# Nanobody mutations against a Campylobacterota outer membrane protein

The target is an outer membrane protein beta-barrel domain-containing protein from Campylobacterota.

Target sequence: MKKRLLSTTAILLLASATLSAEDTQVRVGMTSISGTMNLEDASGYTTPDYDMSGSGFEVSIVGGVDKNEGFDFRPVLTLQSNKTTYNSTVDASDIMLLGEFEFAYNINEYISPFVGFYGGVGSTNIPDWDESGCVTADLGLLVGISGAISEDFGYYGKYTVGSKIYNIADDTIGVRTNPSTIKVGISYTF

Starting nanobody binder, numbered sequentially: QVQLVESGGGVVQTGDSLMLSCTVSGHISRASTLGWFRQTPRKQREFVAAILVIVNDPIYGNSVKGRFTVSRDNAKNMVYLRMNSLKPEDTAVYFCAVDDRPGKYDDNEEAYDYWGQGTQVTVSS

Co-folded model of the target and the binder:
Amino acid sequence: MKKRLLSTTAILLLASATLSAEDTQVRVGMTSISGTMNLEDASGYTTPDYDMSGSGFEVSIVGGVDKNEGFDFRPVLTLQSNKTTYNSTVDASDIMLLGEFEFAYNINEYISPFVGFYGGVGSTNIPDWDESGCVTADLGLLVGISGAISEDFGYYGKYTVGSKIYNIADDTIGVRTNPSTIKVGISYTF
Amino acid sequence: QVQLVESGGGVVQTGDSLMLSCTVSGHISRASTLGWFRQTPRKQREFVAAILVIVNDPIYGNSVKGRFTVSRDNAKNMVYLRMNSLKPEDTAVYFCAVDDRPGKYDDNEEAYDYWGQGTQVTVSS
Repeated sequence: MKKRLLSTTAILLLASATLSAEDTQVRVGMTSISGTMNLEDASGYTTPDYDMSGSGFEVSIVGGVDKNEGFDFRPVLTLQSNKTTYNSTVDASDIMLLGEFEFAYNINEYISPFVGFYGGVGSTNIPDWDESGCVTADLGLLVGISGAISEDFGYYGKYTVGSKIYNIADDTIGVRTNPSTIKVGISYTF
Repeated sequence: QVQLVESGGGVVQTGDSLMLSCTVSGHISRASTLGWFRQTPRKQREFVAAILVIVNDPIYGNSVKGRFTVSRDNAKNMVYLRMNSLKPEDTAVYFCAVDDRPGKYDDNEEAYDYWGQGTQVTVSS
């Protein structure tokens, strides 16, 4: 109960923080993914790393946005949809709900570098393996830059490195990917 | 229970191409490895090629690398060995085998649990 309550509480706190912020920003962006994938069996044997690549899109709600010079702490809630290919032969797709935290410094209203971290859960489908609805977890670090283009519109660029895991074959085989993701997009601040 | 049946063997000339098929009956793990071995009367079985089913990832023995290609057709539950630029030293009985350990490559015949009866390939000089 306490482990599940803590996970649920963390998601609810992130959602609450983003919804209660005075300045709210919406982002829409595209993702470009590269990295590796391997498999692990119950005995602990792992395959070699296979190349992984992919792309997708995301939508985010960002709270605590402050255009004034100085430190700016931004909770982020992201819904992300990706398509990836393992070893140039196996297609997978996922939908992820990510909680993120950006620790930014506003140099001016046009340039705000940031660092942070993210975590989340979602679902992965791999039709070639006849696997669907595989519960997926993702956890990682982020760096990026954001800023205004005009009064209400802005941009963001983000680079993430993560560890993403799910199980297949009735939870007998683990799938681990190590995605490096470039995200770029447009923002609108209310 | 897993059963393997090889086909496509025959007599060909040096430089010819030939494609062997292996039909897999029964259920194997998606993480299984399908392998090809060959045997001459005077030698132990030699590893030819293998493919990890789940990611369609092949490996090859040094004597056949660049000339042979292993592939599979999941819809028909078959694995193929396409042999190009055949030489007299490729003359052997070719066996299909399954290593049902998840996600592991092995060029050692002792790692494979299920074997076919073999198909003869003879390359004339």

All structures and binding changes here are computed predictions, unconfirmed by measurement.

## p.Arg30Leu/p.Asp57Ser

The starting binder cannot be placed reliably, so its CDR1 Arg30 and CDR2 Asp57 have no known partners. What does p.Arg30Leu/p.Asp57Ser do to binding?

Result: It weakens predicted binding. Both charges are gone, but placement remains uncertain, leaving no contacts to explain why.

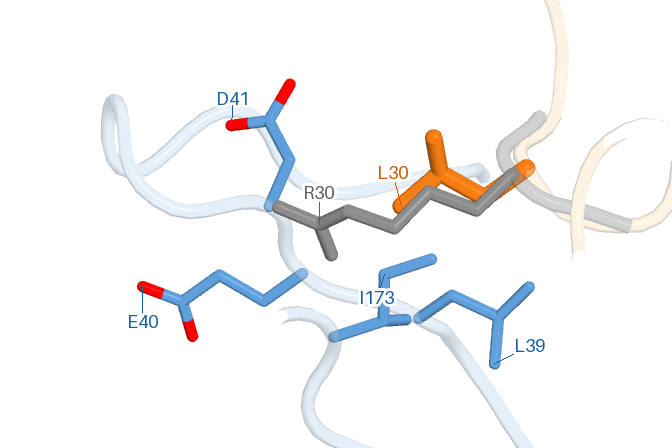
p.Arg30Leu near target Leu39, Asp41 and Ile173, with the old side chain gray, the new orange and target residues blue. In every panel, a dashed line is a polar contact in that particular model; the text follows the consensus of the predictions, so the two can differ.

## p.Ile54Tyr/p.Val55Tyr/p.Gly103Ala

Binder Ile54 and Val55 (CDR2) and Gly103 (CDR3) also lack assignable contacts. Would this mutant be expected to bind less well than the running best?

Result: Yes, weaker binding is predicted. The added aromatic bulk yields no dependable binding geometry.

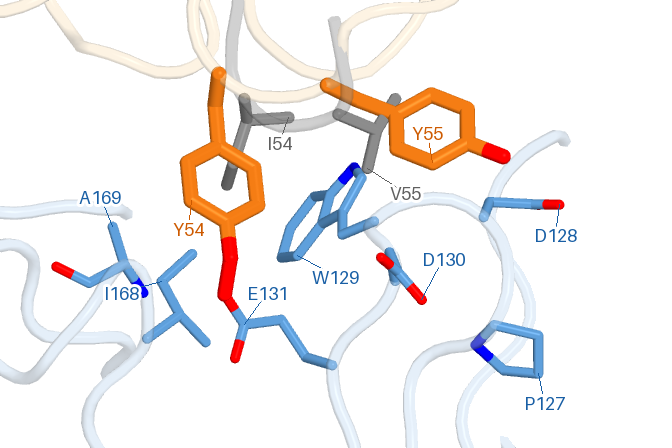
p.Ile54Tyr/p.Val55Tyr near target Asp128, Trp129 and Ile168.

## p.Ile54Pro/p.Gly103Ala

In short, what is the expected effect of proline and alanine at the still unplaced binder positions 54 and 103?

Result: Essentially none is expected. The interface stays unresolved, and the starting design remains the running best.

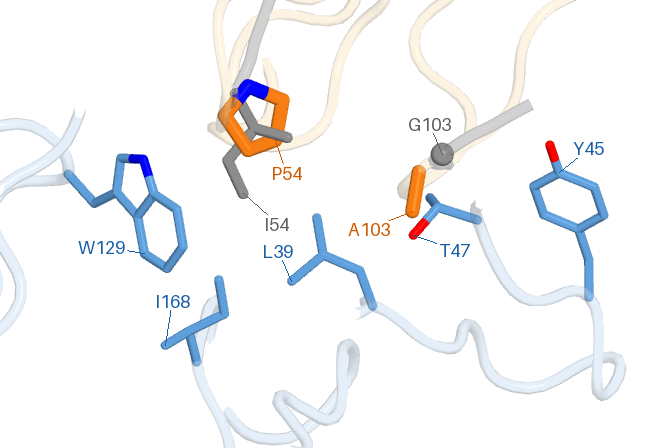
p.Ile54Pro/p.Gly103Ala near target Leu39, Tyr45 and Trp129.

## p.Asp57Phe/p.Pro102Leu/p.Tyr105Met

Binder Asp57 and CDR3 residues Pro102 and Tyr105 have no established partners. With these hydrophobic replacements, would predicted binding get stronger?

Result: No, it is predicted to weaken instead. No trustworthy complex emerges to suggest a cause.

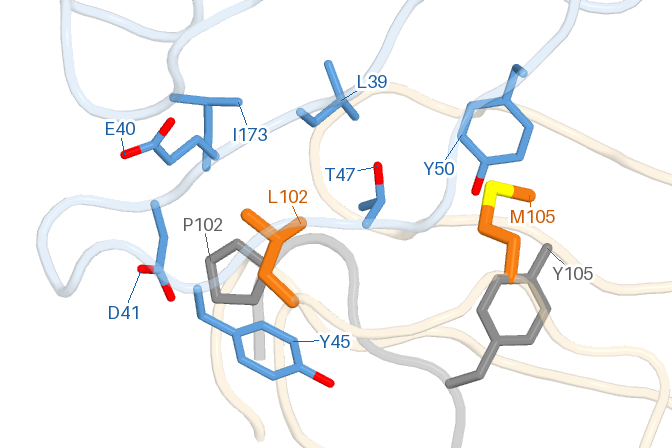
p.Pro102Leu/p.Tyr105Met near target Asp41, Tyr45 and Tyr50.

## p.Ile54Leu/p.Gly103Leu

Leucines replace binder Ile54 and Gly103, whose contacts are unknown. Is a colleague right to suspect poorer predicted binding?

Result: No, predicted binding is far stronger, and this becomes the running best. A defined interface appears. Binder Leu54 rests against target Leu39 and Trp129, making a backbone hydrogen bond to the latter. Binder Leu103 nestles among target Leu39, Glu40, Asp41, Tyr45, Thr47 and Ile173. The leucines plausibly anchor both loops by burying nonpolar surface, though their contributions cannot be separated.

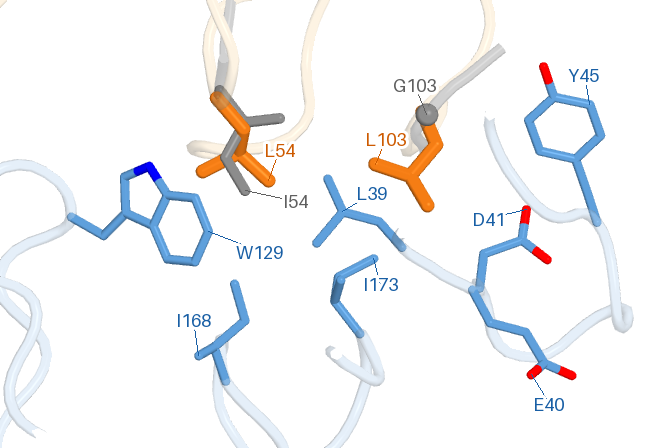
p.Ile54Leu/p.Gly103Leu near target Leu39, Tyr45, Trp129 and Ile173.

## p.Arg30Ile/p.Leu103Phe

Binder Arg30 lies against target Trp129, hydrogen-bonds to its backbone and forms a salt bridge with Glu131. Binder Leu103 occupies the Leu39–Tyr45 patch. Does p.Arg30Ile/p.Leu103Phe leave binding unchanged?

Result: No, computed binding goes down. Ile30 touches target Trp129 and Ile168, while Phe103 keeps leucine's neighbors. Losing arginine's polar bonds may cost something, or the rigid ring may fit less well.

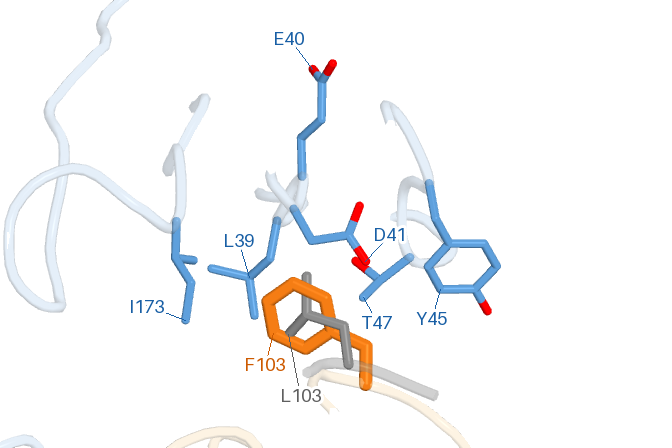
p.Leu103Phe near target Leu39, Tyr45 and Ile173.

## p.Arg30His/p.Val55Pro

Binder Arg30 engages target Trp129 and Glu131, while binder Val55 touches target Tyr50 and makes a backbone hydrogen bond to Asn87. What do histidine and proline do here?

Result: They greatly weaken predicted binding, and placement becomes unreliable. Proline lacks an amide hydrogen and restricts the backbone, which could disrupt the Asn87 bond; the shorter histidine may contribute too.

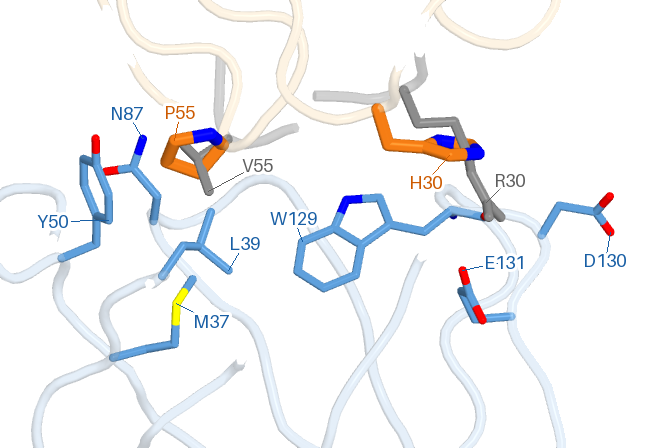
p.Arg30His/p.Val55Pro, overlaid on the earlier pose, near target Tyr50, Asn87 and Trp129.

## p.Leu34Met/p.Val53Pro

Neither binder Leu34 (CDR1) nor Val53 (CDR2) consistently touches the target. Would this mutant be expected to bind less well than the running best?

Result: No, better binding is predicted, and both mutations carry forward. Neither new residue makes steady contact, but binder framework Arg72 gains a salt bridge to target Asp128, which binder Asn74 also touches and hydrogen-bonds. The effect seems indirect, perhaps through loop shape.

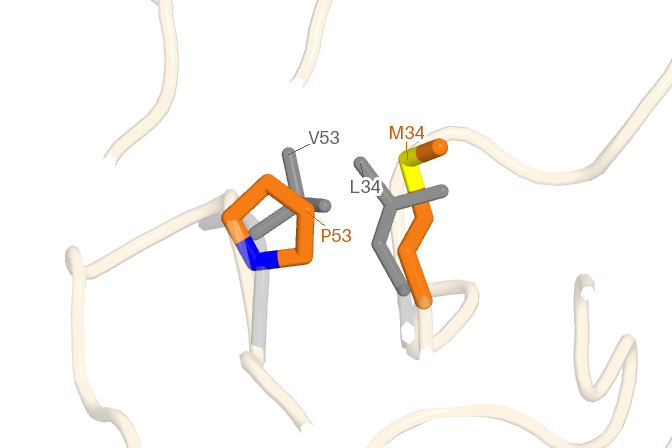
p.Leu34Met/p.Val53Pro, with no target residue close enough to draw.

## p.Leu54Arg/p.Asn56Ile

Binder Leu54 sits against target Leu39 and Trp129, and CDR2 Asn56 against target Thr89. What effect is expected from this pair?

Result: Binding is expected to diminish sharply. The complex loses its definition, possibly because arginine brings charge into a hydrophobic contact, although Ile56 may share the blame.

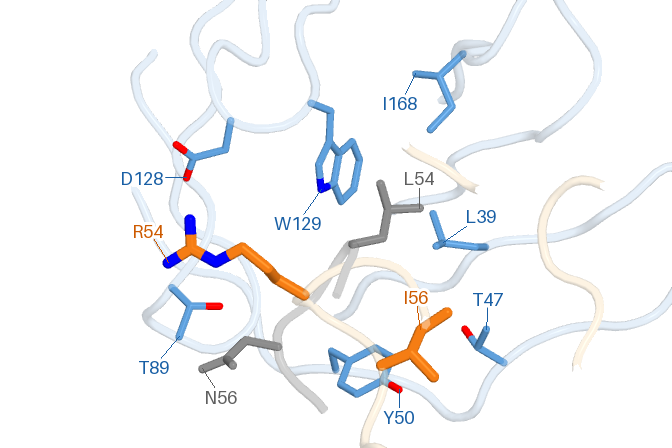
p.Leu54Arg/p.Asn56Ile near target Leu39, Thr89 and Trp129.

## p.Leu54Arg/p.Pro102Arg

Binder Pro102 touches target Asp41, and binder Leu54 meets target Leu39 and Trp129. With arginine at both positions, would modelled binding strengthen?

Result: No, it is predicted to weaken greatly, again without a reliable placement. Both mutants carrying Arg54 fare badly, suggesting that charge is unwelcome there, though neither isolates it.

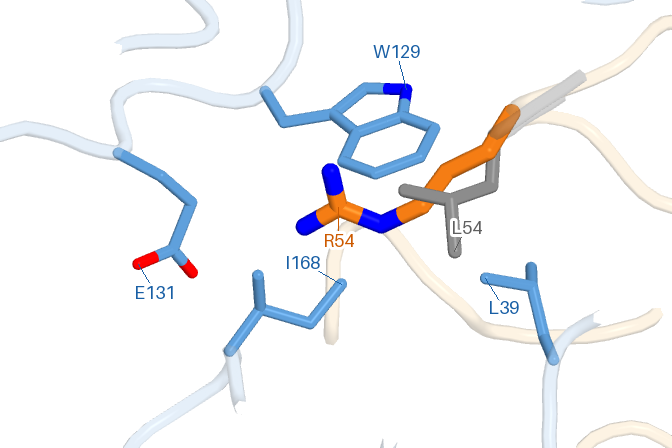
p.Leu54Arg near target Leu39, Trp129 and Ile168.

## p.Arg30Tyr/p.Leu103Val/p.Tyr105Phe

In the running best, binder Arg30 holds target Trp129, Leu103 fills its patch, and Tyr105 grazes target Tyr50. Is it true that this mutant is predicted to bind more poorly?

Result: Yes, far more poorly, by prediction. Tyr30 touches target Trp129 and hydrogen-bonds to Glu131 and the Ala169 backbone, while Phe105 skims Tyr45. However, Val103 misses target Glu40 and Thr47, and the binder's Arg72 and Asn74 bonds to Asp128 disappear. Valine may be too short, and the new bonds apparently do not compensate.

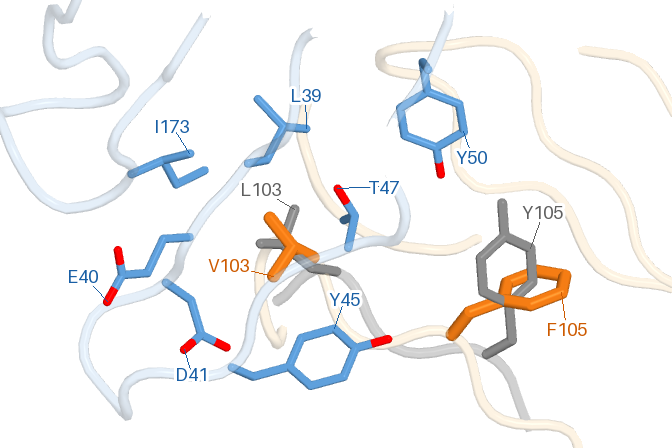
p.Leu103Val/p.Tyr105Phe near target Leu39, Tyr45 and Tyr50.

## p.Leu54Met/p.Lys104Tyr

Binder Leu54 contacts target Leu39 and Trp129, and CDR3 Lys104 lies along target Tyr45. Does this pair leave binding unchanged?

Result: No, modelled binding drops steeply. Met54 preserves leucine's contacts, but Tyr104 finds no lasting partner, and binder Asn56 leaves target Thr89. Losing lysine's long chain against the Tyr45 ring may matter, as may methionine's greater flexibility.

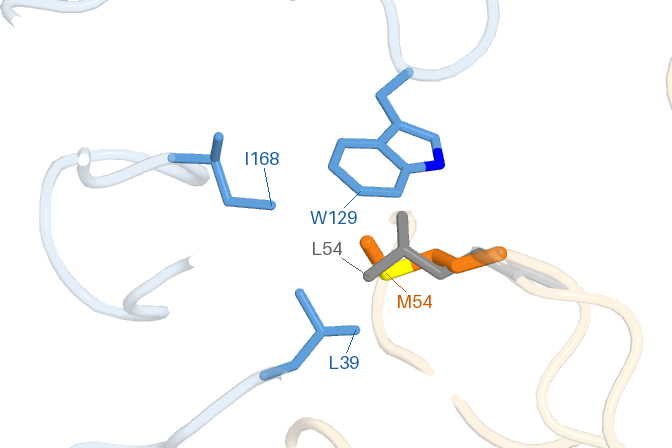
p.Leu54Met near target Leu39, Trp129 and Ile168.

## p.Arg30Met/p.Pro102Ser/p.Tyr105Lys

Binder Arg30 touches and hydrogen-bonds to target Trp129, Pro102 meets target Asp41, and Tyr105 brushes target Tyr50. What do these mutations do to binding?

Result: They strengthen predicted binding, giving a new running best. Met30 lies against target Trp129 and Ala169, Ser102 only grazes Asp41, and Lys105 makes no steady contact. Binder Leu103 loses target Ile173 but gains a backbone hydrogen bond to Asp41. Removing proline may let CDR3 settle, and methionine may suit the nonpolar surface, but no single mutation can be credited.

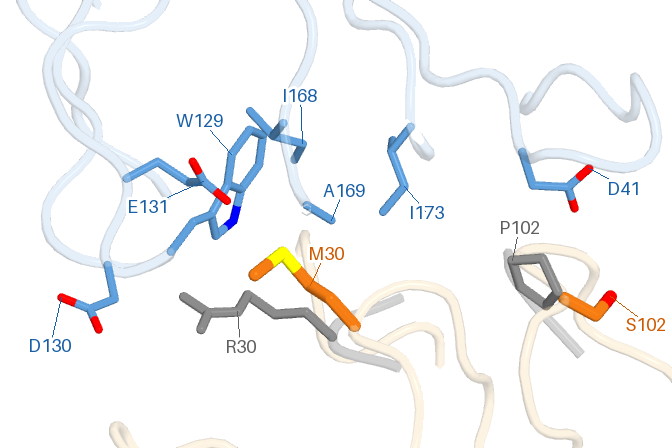
p.Arg30Met/p.Pro102Ser near target Asp41, Trp129 and Ala169.

## p.Ala31Phe/p.Asn56Ile/p.Leu103Met

Binder Ala31 (CDR1) touches target Ile173, Asn56 touches target Thr89, and Leu103 is seated beside target Asp41 and Tyr45. Is poorer binding expected here?

Result: Yes, much weaker binding is predicted, with no dependable placement. Phenylalanine may crowd a space suited to alanine, though Ile56 also appeared in an earlier steep decline and Met103 alters a central contact.

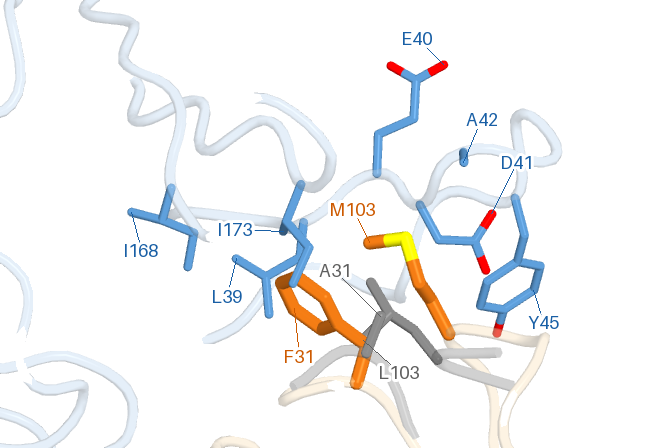
p.Ala31Phe/p.Leu103Met, overlaid on the earlier pose, near target Leu39, Tyr45 and Ile173.

## p.Met30His/p.Leu103Tyr

Binder Met30 rests on target Trp129 and Ala169, and Leu103 in the Leu39–Tyr45 patch. Briefly, what is this mutant's expected effect?

Result: It is expected to diminish binding greatly. His30 hydrogen-bonds to target Glu131 and keeps Ala169, but leaves Trp129. Tyr103 touches only target Asp41 and Ile173, and binder Arg72 loses its salt bridge. The more polar rings probably sacrifice valuable nonpolar packing.

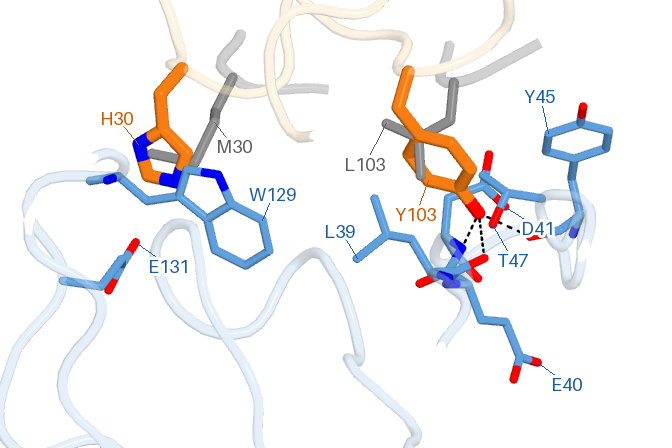
p.Met30His/p.Leu103Tyr near target Asp41, Tyr45, Trp129 and Glu131.

## What does this target want from a binder?

The best design carries p.Arg30Met/p.Leu34Met/p.Val53Pro/p.Ile54Leu/p.Pro102Ser/p.Gly103Leu/p.Tyr105Lys and is predicted to bind far better than the start.

Final sequence: QVQLVESGGGVVQTGDSLMLSCTVSGHISMASTMGWFRQTPRKQREFVAAILPLVNDPIYGNSVKGRFTVSRDNAKNMVYLRMNSLKPEDTAVYFCAVDDRSLKKDDNEEAYDYWGQGTQVTVSS

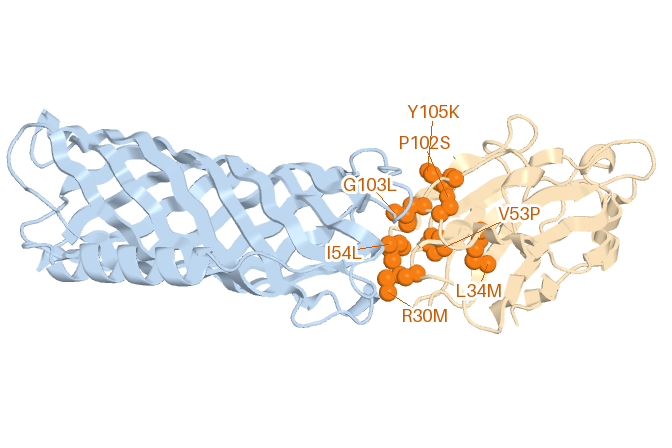
The final complex, with the target pale blue, the binder pale orange and mutated side chains as orange spheres.

The predictions favor leucine at binder position 54, against target Leu39 and Trp129, and at 103, in the patch around target Leu39, Asp41 and Tyr45. In CDR1 they favor a flexible, nonpolar Met30 against target Trp129 and a small Ala31 against Ile173.

Supporting contacts pair binder Val55 and Asp57 with target Tyr50, binder Asn56 with target Thr89, and binder Lys104 with target Tyr45. Framework Arg72 and Lys76 hold target Asp128 through a salt bridge and a hydrogen bond to its backbone, respectively.

The predictions disfavor charge at 54, proline at 55, isoleucine at 56, rings at 30, 31 or 104, and the tested replacements for Leu103. Since mutations always came in groups, each of these preferences is an inference.